User: The target is a MoaD/ThiS family protein from Bacteroidota. Its site spans strands, neighboring loops and the C-terminal tail.

Target sequence: MELTIKYFGMLAEVTKCGEEKLDCAAKTIEELLDFLFVKYPDLKGKEFKVAQGQEFVSLEAPLAETELVLLPPFSGG

Starting minibinder, 87 residues: NMKIKIKKVRKILEKYKDVLKWMKSQMNGIERKELEYLIKNIKNESIIKTLIVMLKDFIEYLKEIGDKESIEKAKQLEKMVEEIEKQ

Modelled complex:
Amino acid sequence: MELTIKYFGMLAEVTKCGEEKLDCAAKTIEELLDFLFVKYPDLKGKEFKVAQGQEFVSLEAPLAETELVLLPPFSGG
Amino acid sequence: NMKIKIKKVRKILEKYKDVLKWMKSQMNGIERKELEYLIKNIKNESIIKTLIVMLKDFIEYLKEIGDKESIEKAKQLEKMVEEIEKQ
């Protein structure tokens, strides 16, 4: 399944991109993140939320959309 | 259909421009540029959904701060999100 993943803030610096397309067999958010942590080891140490559609999702949630957004916590000005 | 939705979303963003300006003042430079990019580039459902998620995340951040001003702004942003989601 081809996924589009959008990265914001410091996450985009780790991945060297704001968006990428990925062909992945993961069935849950946790499996997807495990794959991403192998590809980008420095992501593992970052705090972020995962959004699917218009909602934040838990690690146990199934992959149900072709687009995901990773958002770091707001730091405040 | 999508063109109409985009126009309505842009009108909603203009209606709430003062709270959006306040939101930007609470962000660092990277966060502000990312929000500004999404607002200026409302051209498809993907960008609208991403904007909604960023707004929801900031609303939760404000609720975690929990002071009177943050809660008042969170309520205004929630109304904006509700209006966008109805389109």

How are designs compared?

Advisor: Each is compared with the running best, initially the starting design. Outcomes come from scoring predicted interfaces, so both structures and outcomes are computed rather than measured.

User: In binder helix 2, E31 touches target F74 and hydrogen-bonds to S75, while binder E34 contacts target F8 and G9. What does E to D at both positions do?

Advisor: Predicted binding is reduced. D34 keeps its contacts, but D31 loses both hydrogen bonds to target S75. Aspartate may be too short there, though the mutations are not separated.

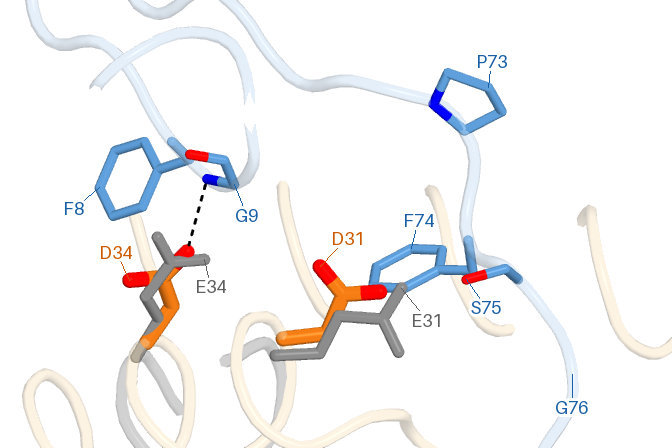
E to D at positions 31 and 34 near target F8, G9, F74 and S75, with old side chains gray, new ones orange and target residues blue. These views use one predicted model apiece and draw its polar contacts as dashes; some don't hold up in repeat predictions, and the text doesn't count them.

User: Next are K to S at position 49 in helix 3 and E to R at position 85 in helix 4. Both old residues contact target Q54, and E85 lies near target E55.

Advisor: Predicted binding is improved, and both mutations join the running best. S49 and R85 hydrogen-bond to target Q54, and R85 forms a salt bridge with target E55. Replacing repulsion with attraction plausibly helps, though S49 may contribute.

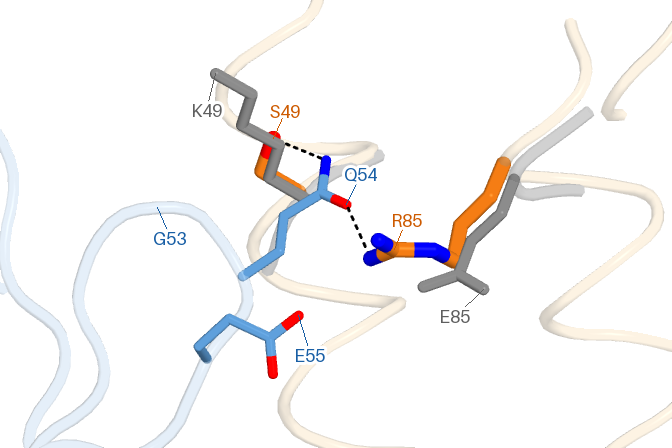
K to S at position 49 and E to R at position 85, near target Q54 and E55.

User: What about I to V at position 30 and V to A at position 53? I30 grazes target G9 and E13; V53, in helix 3, rests against target A51, Q54 and L71.

Advisor: This design is inferior by the score. V30 stays peripheral, and A53 only brushes target A51, F56 and L71. Alanine probably underfills this largely nonpolar patch, although either mutation could matter.

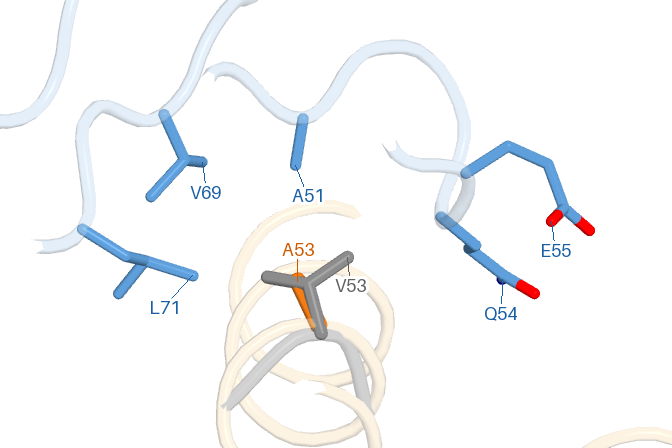
V to A at position 53, near target A51, Q54 and L71.

User: And E to L at position 45 with S to V at position 46, in helix 3? E45 skims target Q54; S46 hydrogen-bonds to target K6 and E67.

Advisor: Predicted binding is greatly reduced. L45 has no stable contact, and V46 touches target E67 without either hydrogen bond. Binder S49 and T50 also lose hydrogen bonds. Removing the hydroxyl may unravel a polar network, but losing E45 could also count.

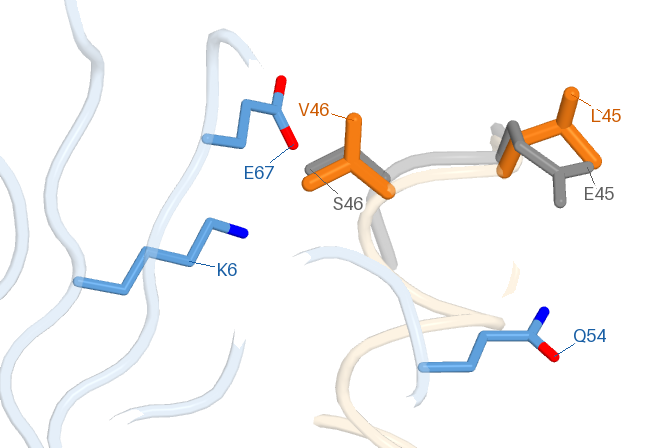
E to L at position 45 and S to V at position 46, near target K6, Q54 and E67.

User: Further along helix 3, F58 touches target F74 and E60 pairs with target K49. How do F to M at position 58 and E to Y at position 60 fare?

Advisor: They leave predicted binding essentially unchanged and are not kept. M58 still meets target F74, and Y60 lies against target K49, perhaps offsetting the lost salt bridge.

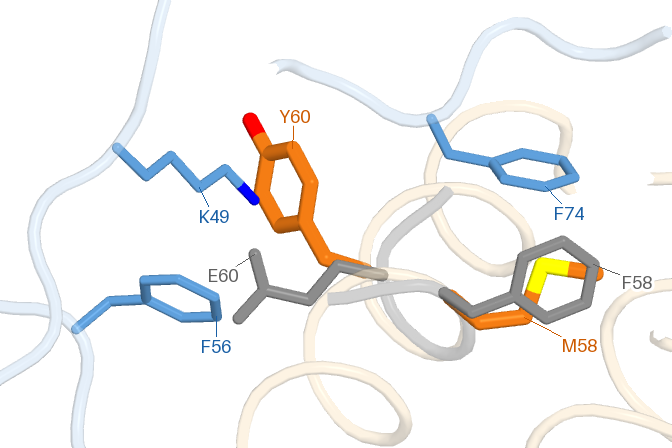
F to M at position 58 and E to Y at position 60, near target K49 and F74.

User: What of E to R at position 45, which skims target Q54, with V to L at position 53, which sits on target A51, Q54 and L71?

Advisor: The design is far inferior by the score. R45 makes no lasting contact, while L53 gains target E55 and V69 but loses L71. Leucine may fit poorly, or the charge reversal may be costly.

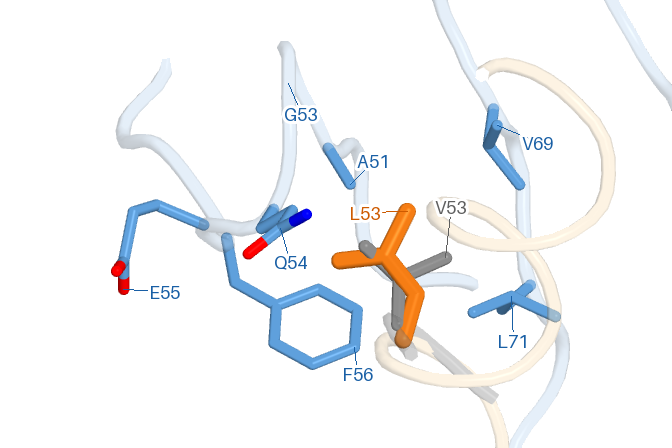
V to L at position 53, near target A51, E55, V69 and L71.

User: And K to I at position 63, a helix 3 residue without stable target contact?

Advisor: Predicted binding is about unchanged, and K63 stays. Isoleucine makes no stable contact either, which likely explains the indifference.

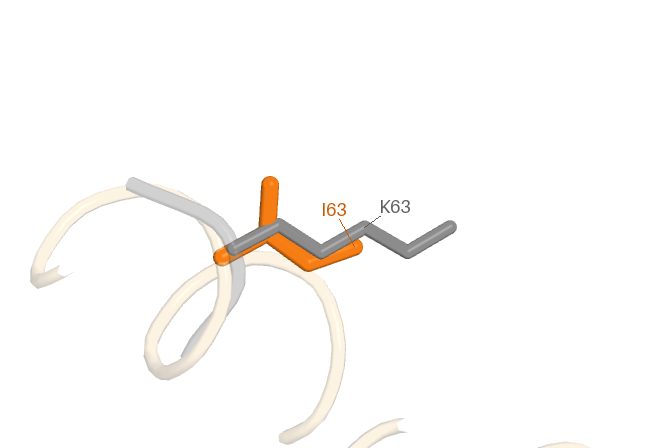
K to I at position 63, with no target residue close enough to draw.

User: Consider E to Q at position 31 and D to A at position 57. E31 contacts target F74 and S75; D57, in helix 3, pairs with target K49 and touches target F56, L71 and F74.

Advisor: This design is superior by the score and becomes the running best. Q31 keeps target F74 but loses the S75 bonds; A57 gives up the salt bridge and rests on target F56 and F74. Those aromatic rings may prefer a methyl group to a carboxylate, though this pair alone cannot assign credit.

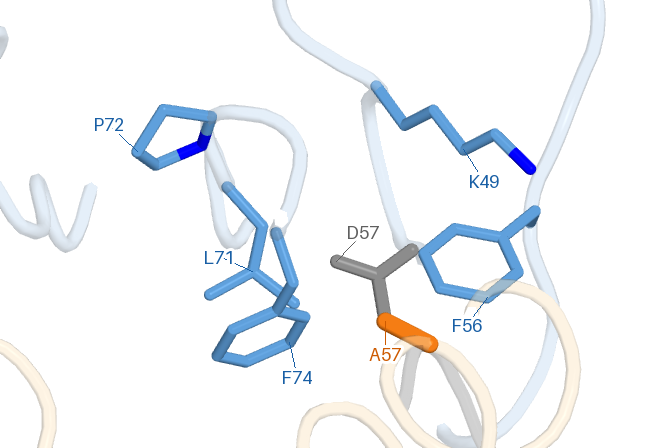
D to A at position 57, near target K49, F56 and F74.

User: How about I to E at position 30, where helix 2 grazes target G9 and E13?

Advisor: The score is effectively level, so I30 remains. E30 packs against target G9 but approaches the negative E13, and binder E60 loses its salt bridge. These effects may cancel.

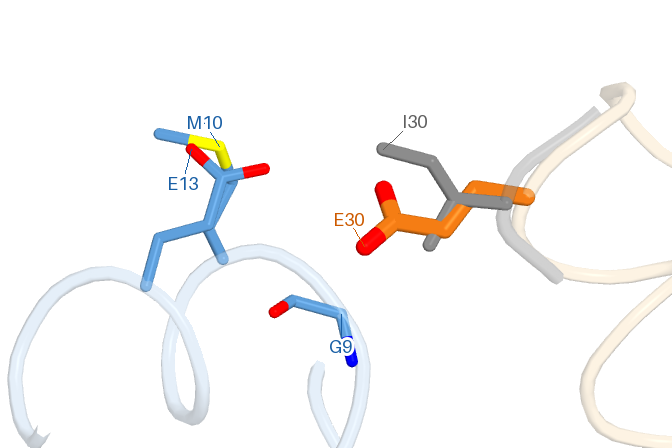
I to E at position 30, near target G9 and E13.

User: Q31 touches target F74, and I52 in helix 3 touches target Q54. What follows from Q to Y at position 31 and I to T at position 52?

Advisor: Predicted binding is sharply reduced. Yet Y31 reaches target F8, G9, P72 and F74, hydrogen-bonding to the P72 backbone, and T52 still meets target Q54. The contacts do not explain the loss.

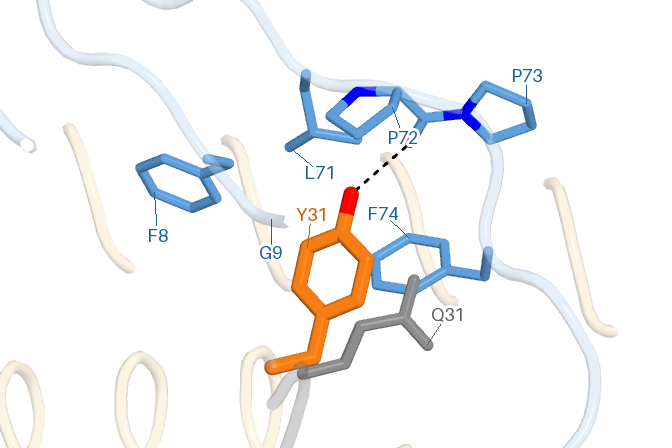
Q to Y at position 31, near target F8, G9, P72 and F74.

User: What about K to N at position 56 in helix 3? The lysine bonds to the backbone of target Q54 and pairs with target E55.

Advisor: By the score, this is inferior. N56 loses both interactions and merely brushes target Q54, suggesting that lysine's reach and charge matter.

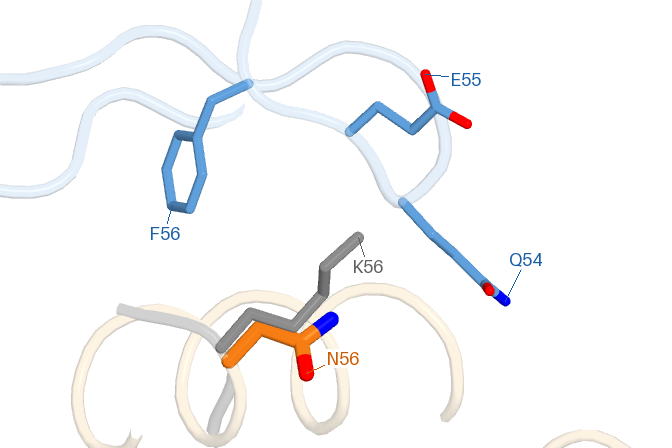
K to N at position 56, near target Q54 and E55.

User: And F to Q at position 58, whose ring lies against target F74?

Advisor: Predicted binding is reduced, although Q58 still touches target F74 and binder N28 and Q31 gain hydrogen bonds to the tail. Since methionine is tolerated in an earlier pair, nonpolar character probably matters here.

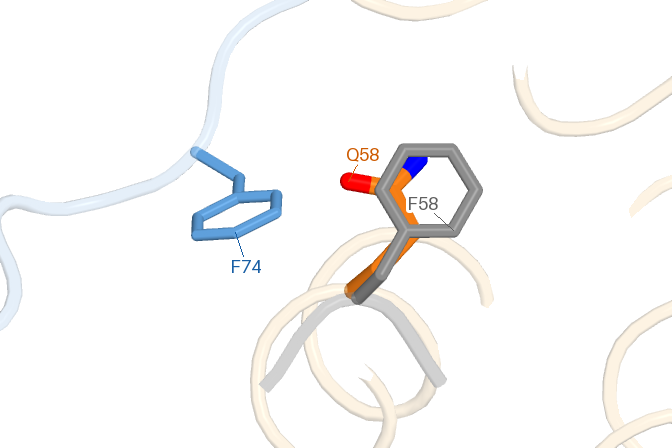
F to Q at position 58, beside target F74.

User: Y61, in helix 3, leans on target F74 and S75. What does Y to D at position 61 do?

Advisor: It leaves predicted binding roughly unchanged and is not adopted. D61 forms a salt bridge with target K49 and a hydrogen bond to the target F74 backbone, apparently an even trade for tyrosine's packing.

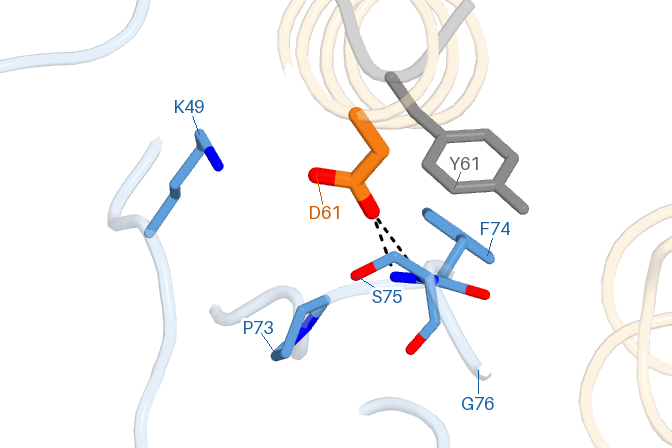
Y to D at position 61, near target K49, F74 and S75.

User: What about E to G at position 34? The glutamate covers target F8 and bonds to the backbone of target G9.

Advisor: The result is inferior by the score. G34 hardly reaches target F8, and the hydrogen bond disappears. The missing side chain is the likely cause, and glycine may also loosen helix 2.

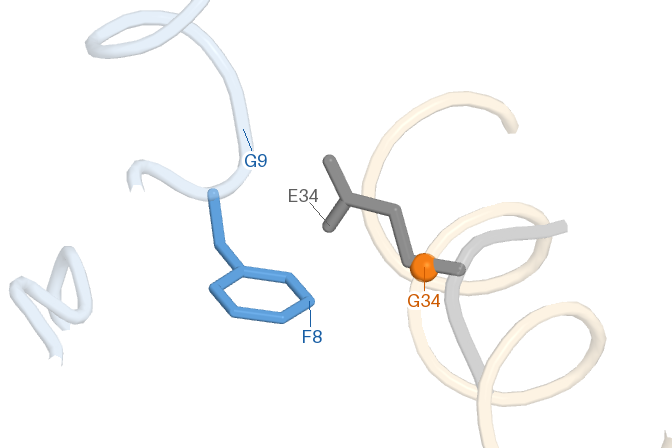
E to G at position 34, near target F8 and G9.

User: And K to Q at position 56 with F to M at position 58? K56 holds target Q54 and E55; F58 meets target F74.

Advisor: Predicted binding is reduced. M58 retains its contact, but Q56 only grazes target F56. As with asparagine, losing lysine's interactions seems the likelier cause.

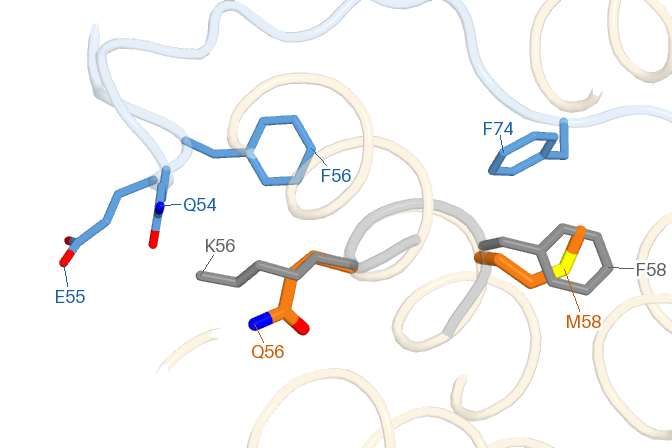
K to Q at position 56 and F to M at position 58, near target Q54, E55, F56 and F74.

User: What happens with Q to E at position 31, where glutamine rests on target F74?

Advisor: Predicted binding is improved, giving a new running best. E31 hydrogen-bonds to the target S75 side chain and the S75 and G76 backbone, and binder N28 regains its bond to S75. A carboxylate seems well suited to these donors. This reversal also isolates A57 as the helpful mutation in the earlier pair.

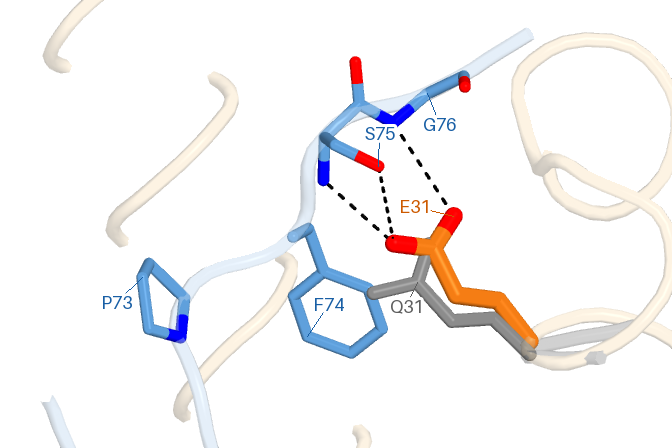
Q to E at position 31, near target F74, S75 and G76.

User: How about M to R at position 27, in a binder loop, with E to D at position 31? Both old residues touch target F74, and E31 bonds to target S75 and G76.

Advisor: This design is far inferior by the score. Neither new residue holds a stable contact, and binder Q26 and N28 lose their hydrogen bonds to the tail. A shorter acid and a charge replacing nonpolar methionine may both disturb this region.

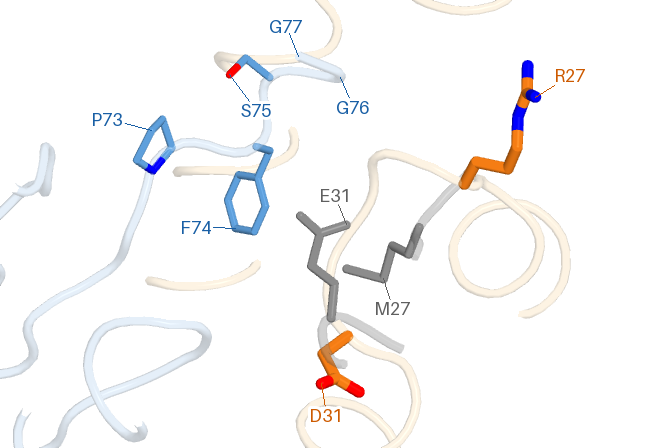
M to R at position 27 and E to D at position 31, near target F74, S75, G76 and G77.

User: Which design is best overall, and what does this target want?

Advisor: The best design is: NMKIKIKKVRKILEKYKDVLKWMKSQMNGIERKELEYLIKNIKNESIISTLIVMLKAFIEYLKEIGDKESIEKAKQLEKMVEEIRKQ

It carries K to S at position 49, D to A at position 57 and E to R at position 85. Predicted binding is greatly improved over the start, and the interface is modelled confidently.

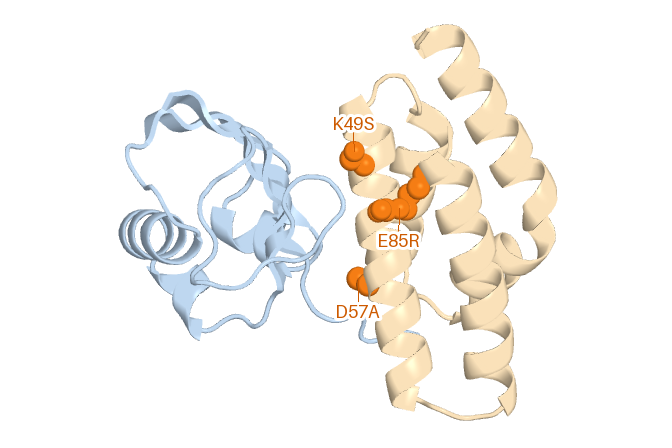
The final complex, with the target pale blue, the binder pale orange and side chains that differ from the start as orange spheres.

The predictions favor nonpolar packing around target F74, from binder M27, a small A57 and F58, with methionine apparently tolerated at 58. They favor V53 against target A51, V69 and L71, although its alternatives appear only in paired mutations.

Around this core, they favor glutamate at binder position 31 for the target's tail and at 34 for target F8 and G9. Small hydroxyl residues at 46, 49 and 50 supply hydrogen bonds to target K6, E67 and Q54, while long, positive side chains at 56 and 85 complement target E55. Binder positions 30, 60, 61 and 63 appear more permissive.

The predictions argue against aspartate at 57, glycine at 34, and neutral amides at 56 or 58. Designs that put aspartate or tyrosine at 31, resize V53 or replace M27, E45, S46 or I52 also score worse, though each shares that result with a second mutation.